User: What surface does this nanobody cover on its target, a K Homology domain-containing protein from a Candidatus Pacearchaeota archaeon?

Target sequence: MQEIYIENIRKVLQNKKELEKKLDIKITNRGKNLFVEGEADNEFTAMQVMEAINCNFSVQRALSLNEDNIILQKINIKDITKRNDLERVRARIIGTQGKTLKTLNNLTECSISINNNRVGIIGPAQEIEDAVDALTSIINGSKQSNIYSRLEKRRKYKKENSPGTDLEDDLSL

Starting nanobody: EVQLVESGGGLVQAGGSLRLSCVASGIGANTNFMAWYRQPPGNERDWVATIFLSGTNYADSVKGRFTVSRDNAKNTLYLQMNSLEPEDTATYYCWDILQQIWGQGTLVTVSS

A model of the two together, with the target as the first chain:
Amino acid sequence: MQEIYIENIRKVLQNKKELEKKLDIKITNRGKNLFVEGEADNEFTAMQVMEAINCNFSVQRALSLNEDNIILQKINIKDITKRNDLERVRARIIGTQGKTLKTLNNLTECSISINNNRVGIIGPAQEIEDAVDALTSIINGSKQSNIYSRLEKRRKYKKENSPGTDLEDDLSL
Amino acid sequence: EVQLVESGGGLVQAGGSLRLSCVASGIGANTNFMAWYRQPPGNERDWVATIFLSGTNYADSVKGRFTVSRDNAKNTLYLQMNSLEPEDTATYYCWDILQQIWGQGTLVTVSS
């Protein structure tokens, strides 16, 4: 049995049956303290899902952590820049009408969410470092156009040097 | 698990130079996303520099004097400190940003 503090406990409780079914676990709570019980591998995955909910991910996005090769990476903004500019840093990451965040999500093939100083990144394990690098660059004041250009070059390189680039995916394998 | 070990600290006169090393070891260890911090005597830990895949960033107090670098073949992070001042006296720590692990620290004392 694992225990975790959930800031938005209502989000979990409103989705309790779906979480229990998809993760094959039992959920109970005492206030904002959530208890997860099941097989050890299921408890581990459920704890990652709950950590993602604490990063302000939707339950649906958090549940993607149940898929193979999808991981959660967390970083703390205060470990990268002075804390006095947190609101400015958050505004840079989100961008006007959320456009920067949407562009990053598309180019990195990761989902990014922010709660206070905590940034969560959900995506394929091999894509996580590019997403972290882009976020770290934004937090440190790099120009967004340079970041996007670098991400697009890496995306193109991966396509050209992927084994699947030489063969169609529809080779029925 | 990742372990970080700093070295290269010591006593140096003002105006002098010193190079710190931080060796990362263990399964999954790398130097892709690392930071240097320092803790002056009787004070809180201060951020010094960050190195990530595509760049570096420095605290204003050390810009132009300190340089962070890495040697991927040795899993080693470096901090080159030039033009040292007594105010640079501190215990210096490396930090793995993704693993959220500290080293044990290395003491730098700058005498006037």

Model: It covers a helix running through the target's Glu129, Val132, Asp133, Thr136 and Asn140, a strand carrying Gln73 and Ile75, and a helical stretch around Asp79 and Ile80. The patch mixes acidic groups with exposed hydrocarbon. The nanobody's CDR1 and CDR2 lie on the helix, while CDR3 reaches the strand and Asp79. Numbering is sequential along each chain, not an antibody scheme.

All structures and outcomes here come from a model's assessment of the interface, and none is confirmed by experiment. Each step is compared with the baseline, the best design so far.

User: What does Ser54Arg do in CDR2?

Model: Computed binding goes down sharply, and the model cannot place the nanobody reliably. Ser54 hydrogen-bonds to the target's Asp133 and Arg150. Arginine could pair with an aspartate, but here it probably crowds a close polar fit and brings positive charge near Arg150.

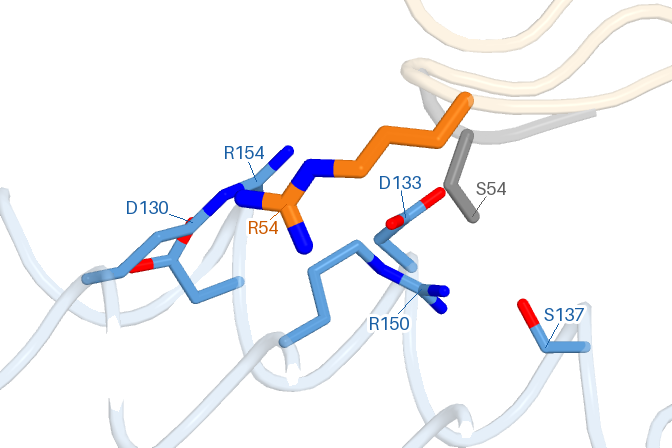
Ser54Arg overlaid on the baseline pose near target Asp133 and Arg150, with the old side chain gray, the new one orange and target residues blue. Each close-up shows one of several predicted models, with close polar atoms joined by dashes; a bond that most other predictions lack is treated as absent in the text.

User: And Ala35Asp in CDR1?

Model: It scores far below the baseline, with no dependable binding arrangement. Ala35 only grazes the target's Asp79, so the likely trouble is a new negative charge beside an existing one.

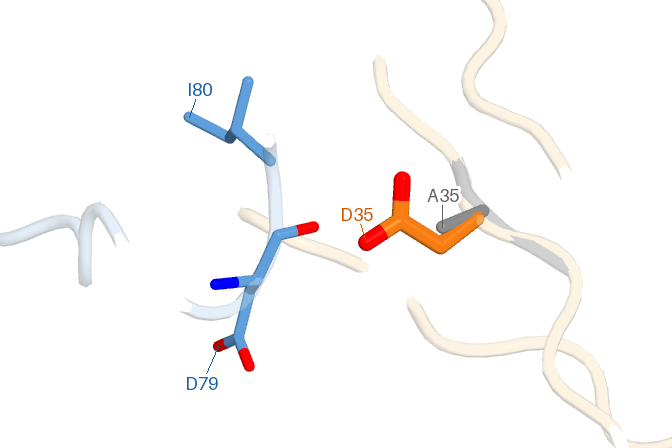
Ala35Asp overlaid on the baseline pose, with target Asp79 and Ile80.

User: How does Leu53Trp fare in CDR2?

Model: It scores about level, so leucine stays. Tryptophan keeps the packing against the target's Glu129 and Asp133 and also reaches Arg154, but the backbone hydrogen bonds from nanobody positions 53 and 54 to Asp133 disappear. Gain and loss may cancel.

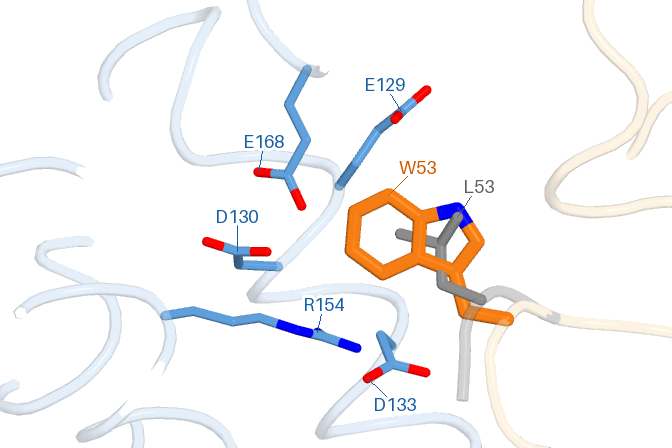
Leu53Trp with target Glu129, Asp133 and Arg154.

User: What about its neighbor, with Phe52Asp?

Model: That is predicted to impair binding severely, and the docking becomes uncertain. Phe52 lies against the target's Thr136 and Asn140. Aspartate gives up that broad surface and probably puts its charge too near the target's Asp133.

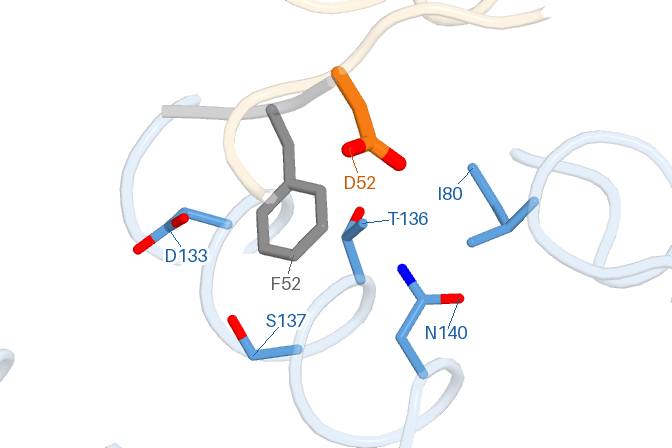
Phe52Asp with target Asp133, Thr136 and Asn140.

User: What happens with Asn32Tyr in CDR1?

Model: The nanobody is much less likely to bind, by the model, which finds no convincing pose. Asn32 donates a hydrogen bond to the target's Glu129. Tyrosine can also donate one, but its long, rigid side chain may be unable to do so from the same place.

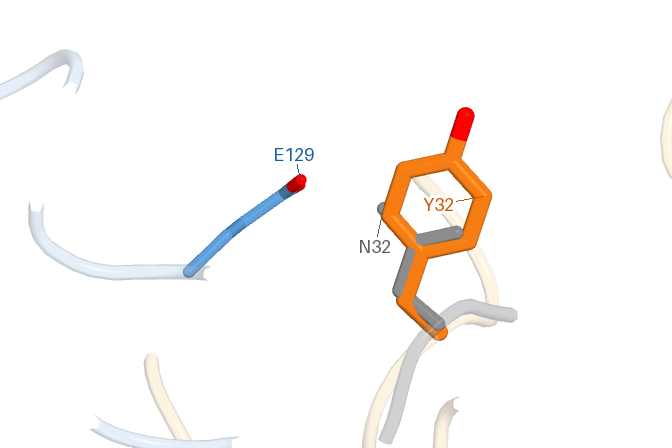
Asn32Tyr with target Glu129.

User: And Phe33Arg, next along that loop?

Model: It is far inferior by the score and leaves no trustworthy pose. Phe33 rests on the target's Glu129, Val132 and Asp133. Despite the two acids, the site seems to call for a flat nonpolar ring over their carbon atoms and the valine.

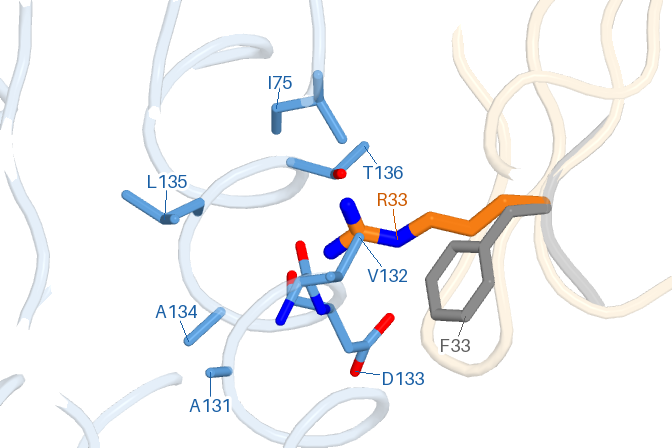
Phe33Arg overlaid on the baseline pose, with target Val132, Asp133 and Thr136.

User: What does Thr50Val do in CDR2?

Model: Computed binding goes up by a large margin, and this becomes the baseline. Thr50 only brushes the target's Asp79 and Ile80, whereas valine packs against Ile80. Swapping a hydroxyl for a methyl keeps the shape and plausibly suits that hydrophobic neighbor.

The framework engages further too: the nanobody's Asp46 forms a salt bridge with target Lys82, and its Trp47 packs against Asp79 and hydrogen-bonds to that residue's backbone. The gain may partly reflect this closer seating.

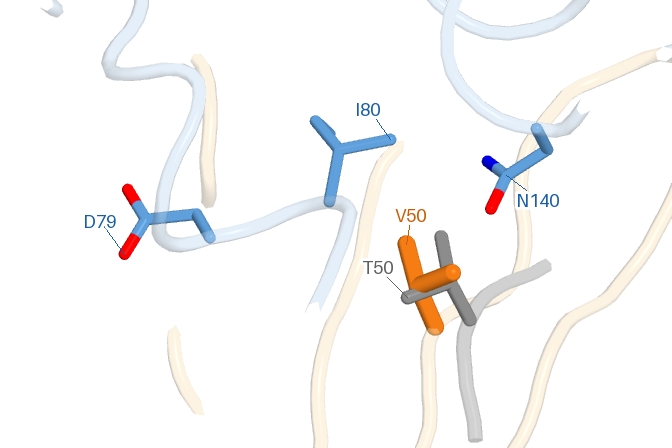
Thr50Val with target Asp79 and Ile80.

User: With Val50 in place, how does Phe33Tyr do?

Model: It scores well below the baseline, a large drop for one added hydroxyl. The ring still touches the target's Val132, but leaves Glu129 and Asp133 for Thr136. The nanobody also loses the hydrogen bond from Asn32 to Glu129, the salt bridge from Asp46 to Lys82 and the packing of Trp47 on Ile80. The hydroxyl apparently displaces the ring and unsettles the wider interface.

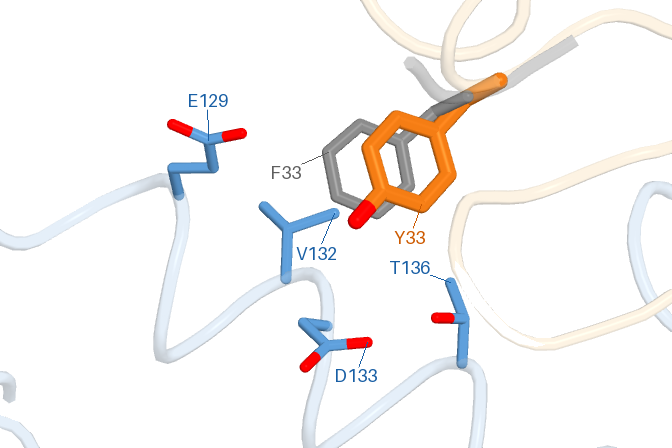
Phe33Tyr with target Glu129, Val132, Asp133 and Thr136.

User: And Phe33Lys?

Model: Computed binding goes down steeply, with no settled pose. As with arginine, a flexible positive side chain seems unable to replace the ring's packing on the target's Glu129, Val132 and Asp133.

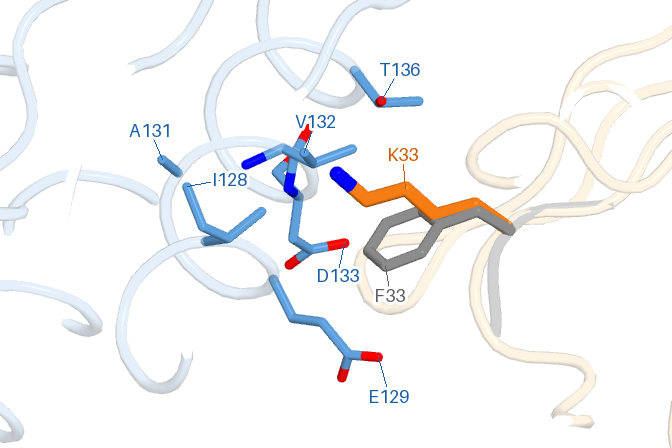
Phe33Lys overlaid on the baseline pose, with target Glu129, Val132 and Asp133.

User: What comes of Phe52Trp?

Model: It is predicted to improve binding and joins Val50 in the baseline. Phenylalanine at this stage touches the target's Thr136, Ser137 and Asn140. Tryptophan keeps these, extends to Asp133 and hydrogen-bonds to Ser137, so an aromatic ring with a polar group seems to suit this helix face. Elsewhere, the nanobody's Gln100 gains a hydrogen bond to the backbone of target Lys74, while Leu53 loses its backbone bond to Asp133.

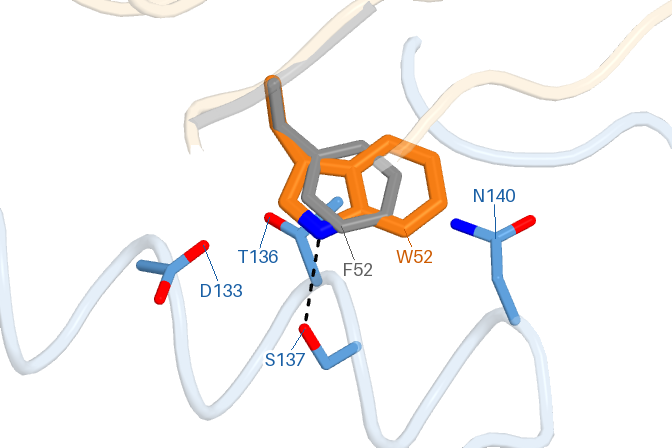
Phe52Trp with target Asp133, Thr136, Ser137 and Asn140.

User: How about Leu98Met in CDR3?

Model: Computed binding is essentially unchanged, and leucine remains. Both residues pack against the target's Gln73 and Val132 and make a backbone hydrogen bond to Gln73, which needs no particular side chain. Methionine also reaches Glu129, to no evident benefit.

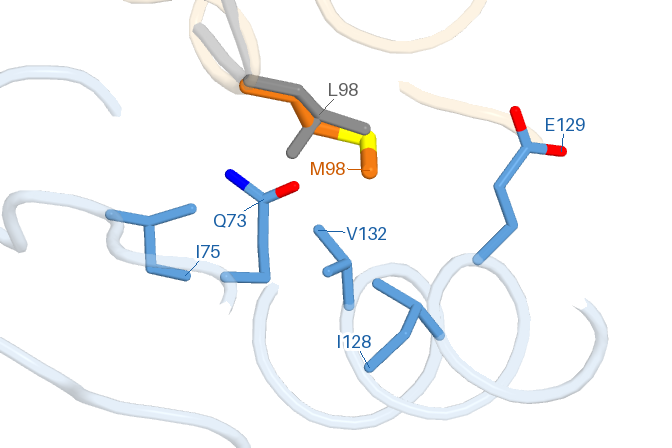
Leu98Met with target Gln73, Glu129 and Val132.

User: What does Trp52Lys do?

Model: The design is far less likely to bind, by the model, and its placement is unreliable. A slender lysine probably cannot cover the target's Asp133, Thr136, Ser137 and Asn140 as tryptophan does. Both charges fare badly here, which suggests that the missing ring matters more than the sign.

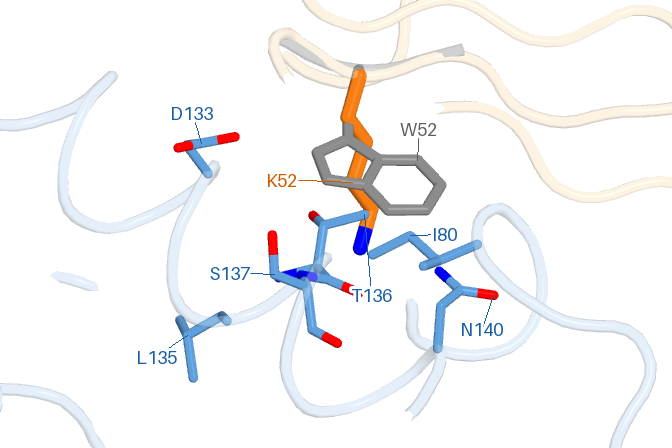
Trp52Lys overlaid on the baseline pose, with target Asp133, Thr136, Ser137 and Asn140.

User: And Val50Ile?

Model: The score is about the same, so valine is kept. Isoleucine packs against the target's Ile80 just as valine does. Either branched hydrophobic residue appears sufficient.

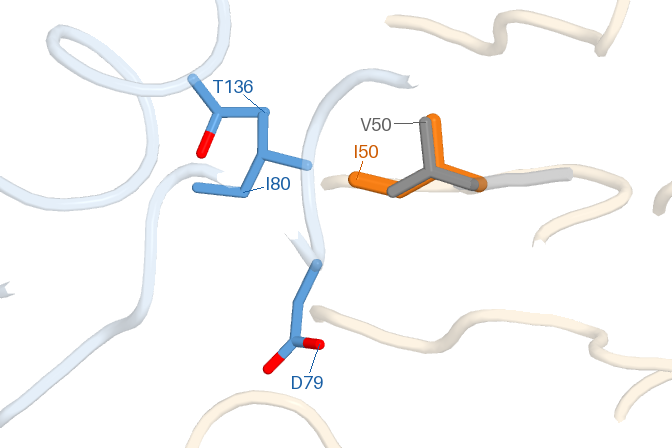
Val50Ile with target Asp79, Ile80 and Thr136.

User: What is the effect of Trp95Arg in CDR3?

Model: It is superior by the score and is carried into the baseline. Trp95 packs against the target's Asp79 and hydrogen-bonds to it. Arginine retains the packing and forms a salt bridge, so charge pairing is a likely source of the gain. The nanobody's Tyr37 also gains a hydrogen bond to the backbone of target Lys78, and its Ile97 now touches Asp79.

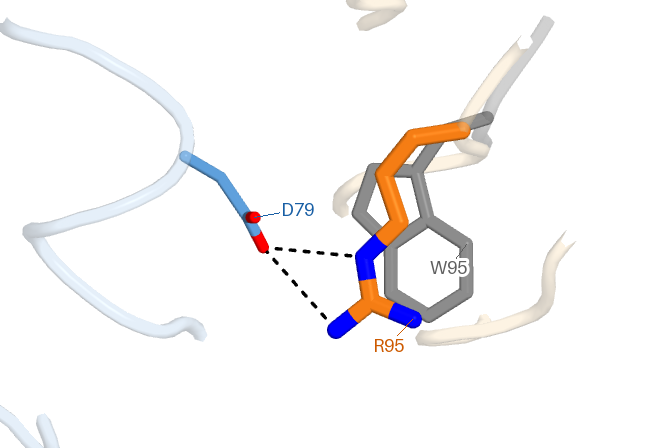
Trp95Arg with target Asp79.

User: How does Phe33Leu compare?

Model: It scores far below the baseline. Phenylalanine's packing on the target's Glu129, Val132 and Asp133 gives way to glancing contacts with Ile75, Ile80, Val132 and Thr136. The nanobody's Leu98 replaces Ile97 against Ile75, and its Asp60 loses a salt bridge to Lys82. Hydrophobicity alone seems insufficient without the ring's size and shape.

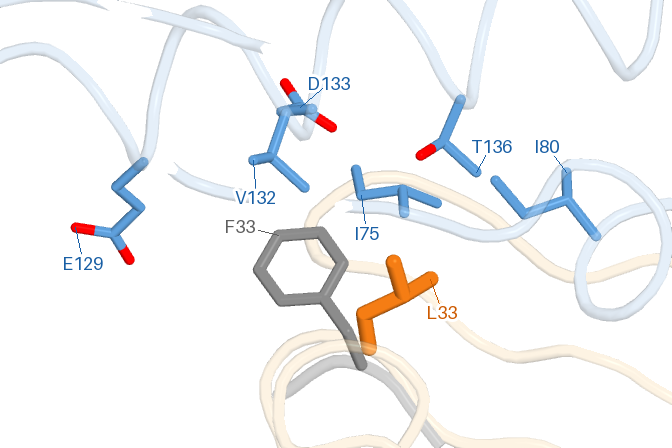
Phe33Leu with target Ile75, Ile80, Glu129, Val132, Asp133 and Thr136.

User: And Trp52Tyr?

Model: It roughly ties the baseline, and tryptophan stays. Tyrosine packs against the target's Thr136 and Ser137, without the Asp133 and Asn140 contacts or the hydrogen bond to Ser137. The nanobody's Leu53 regains its backbone bond to Asp133, while Asp60 loses its salt bridge to Lys82. The contacts do not fully explain the tie, but tryptophan's hydrogen bond appears dispensable.

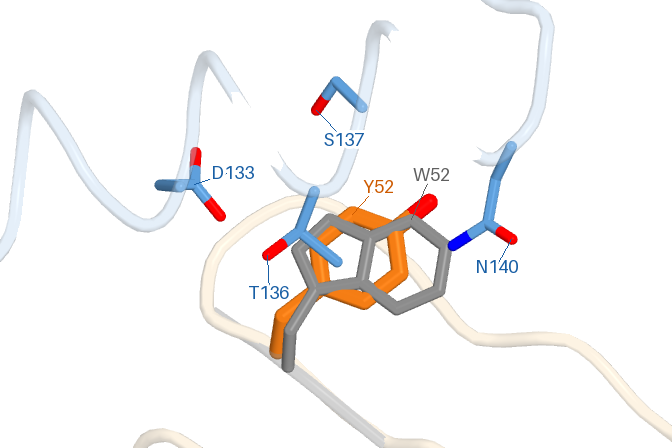
Trp52Tyr with target Asp133, Thr136, Ser137 and Asn140.

User: Which design is best overall?

Model: The one with Thr50Val+Phe52Trp+Trp95Arg. It scores far above the starting nanobody, and the model is confident in its interface.

Final sequence: EVQLVESGGGLVQAGGSLRLSCVASGIGANTNFMAWYRQPPGNERDWVAVIWLSGTNYADSVKGRFTVSRDNAKNTLYLQMNSLEPEDTATYYCRDILQQIWGQGTLVTVSS

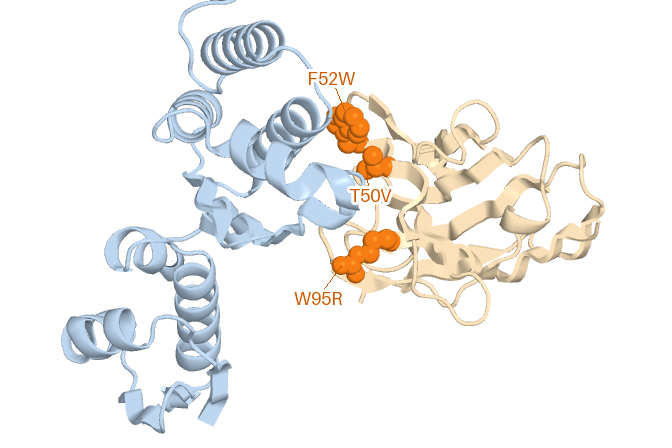
The whole final complex, with the target pale blue, the nanobody pale orange and the side chains at 50, 52 and 95 as orange spheres.

User: So what does this target want from a binder?

Model: Along the target's helix, the predictions favor aromatic rings flanked by small polar residues. Nanobody position 33 needs phenylalanine over Glu129, Val132 and Asp133, and position 52 does best with tryptophan or tyrosine against Thr136 and Ser137. Beside them, Asn32 and Ser54 supply hydrogen bonds to Glu129 and Asp133.

On the neighboring stretch, the predictions favor valine or isoleucine at nanobody position 50 against Ile80, and arginine at 95 paired with Asp79, supported by framework Tyr37 and Trp47. Positions 53 and 98 are more forgiving, accepting the other hydrophobic residue tried at each.

They argue against tyrosine, leucine or a positive charge at 33, either charge at 52, the bulky replacements tried at 32 and 54, and an acid at 35 near Asp79. Although the patch is acidic, added positive charge helps computed binding only at 95, where it meets a carboxylate and preserves the packing.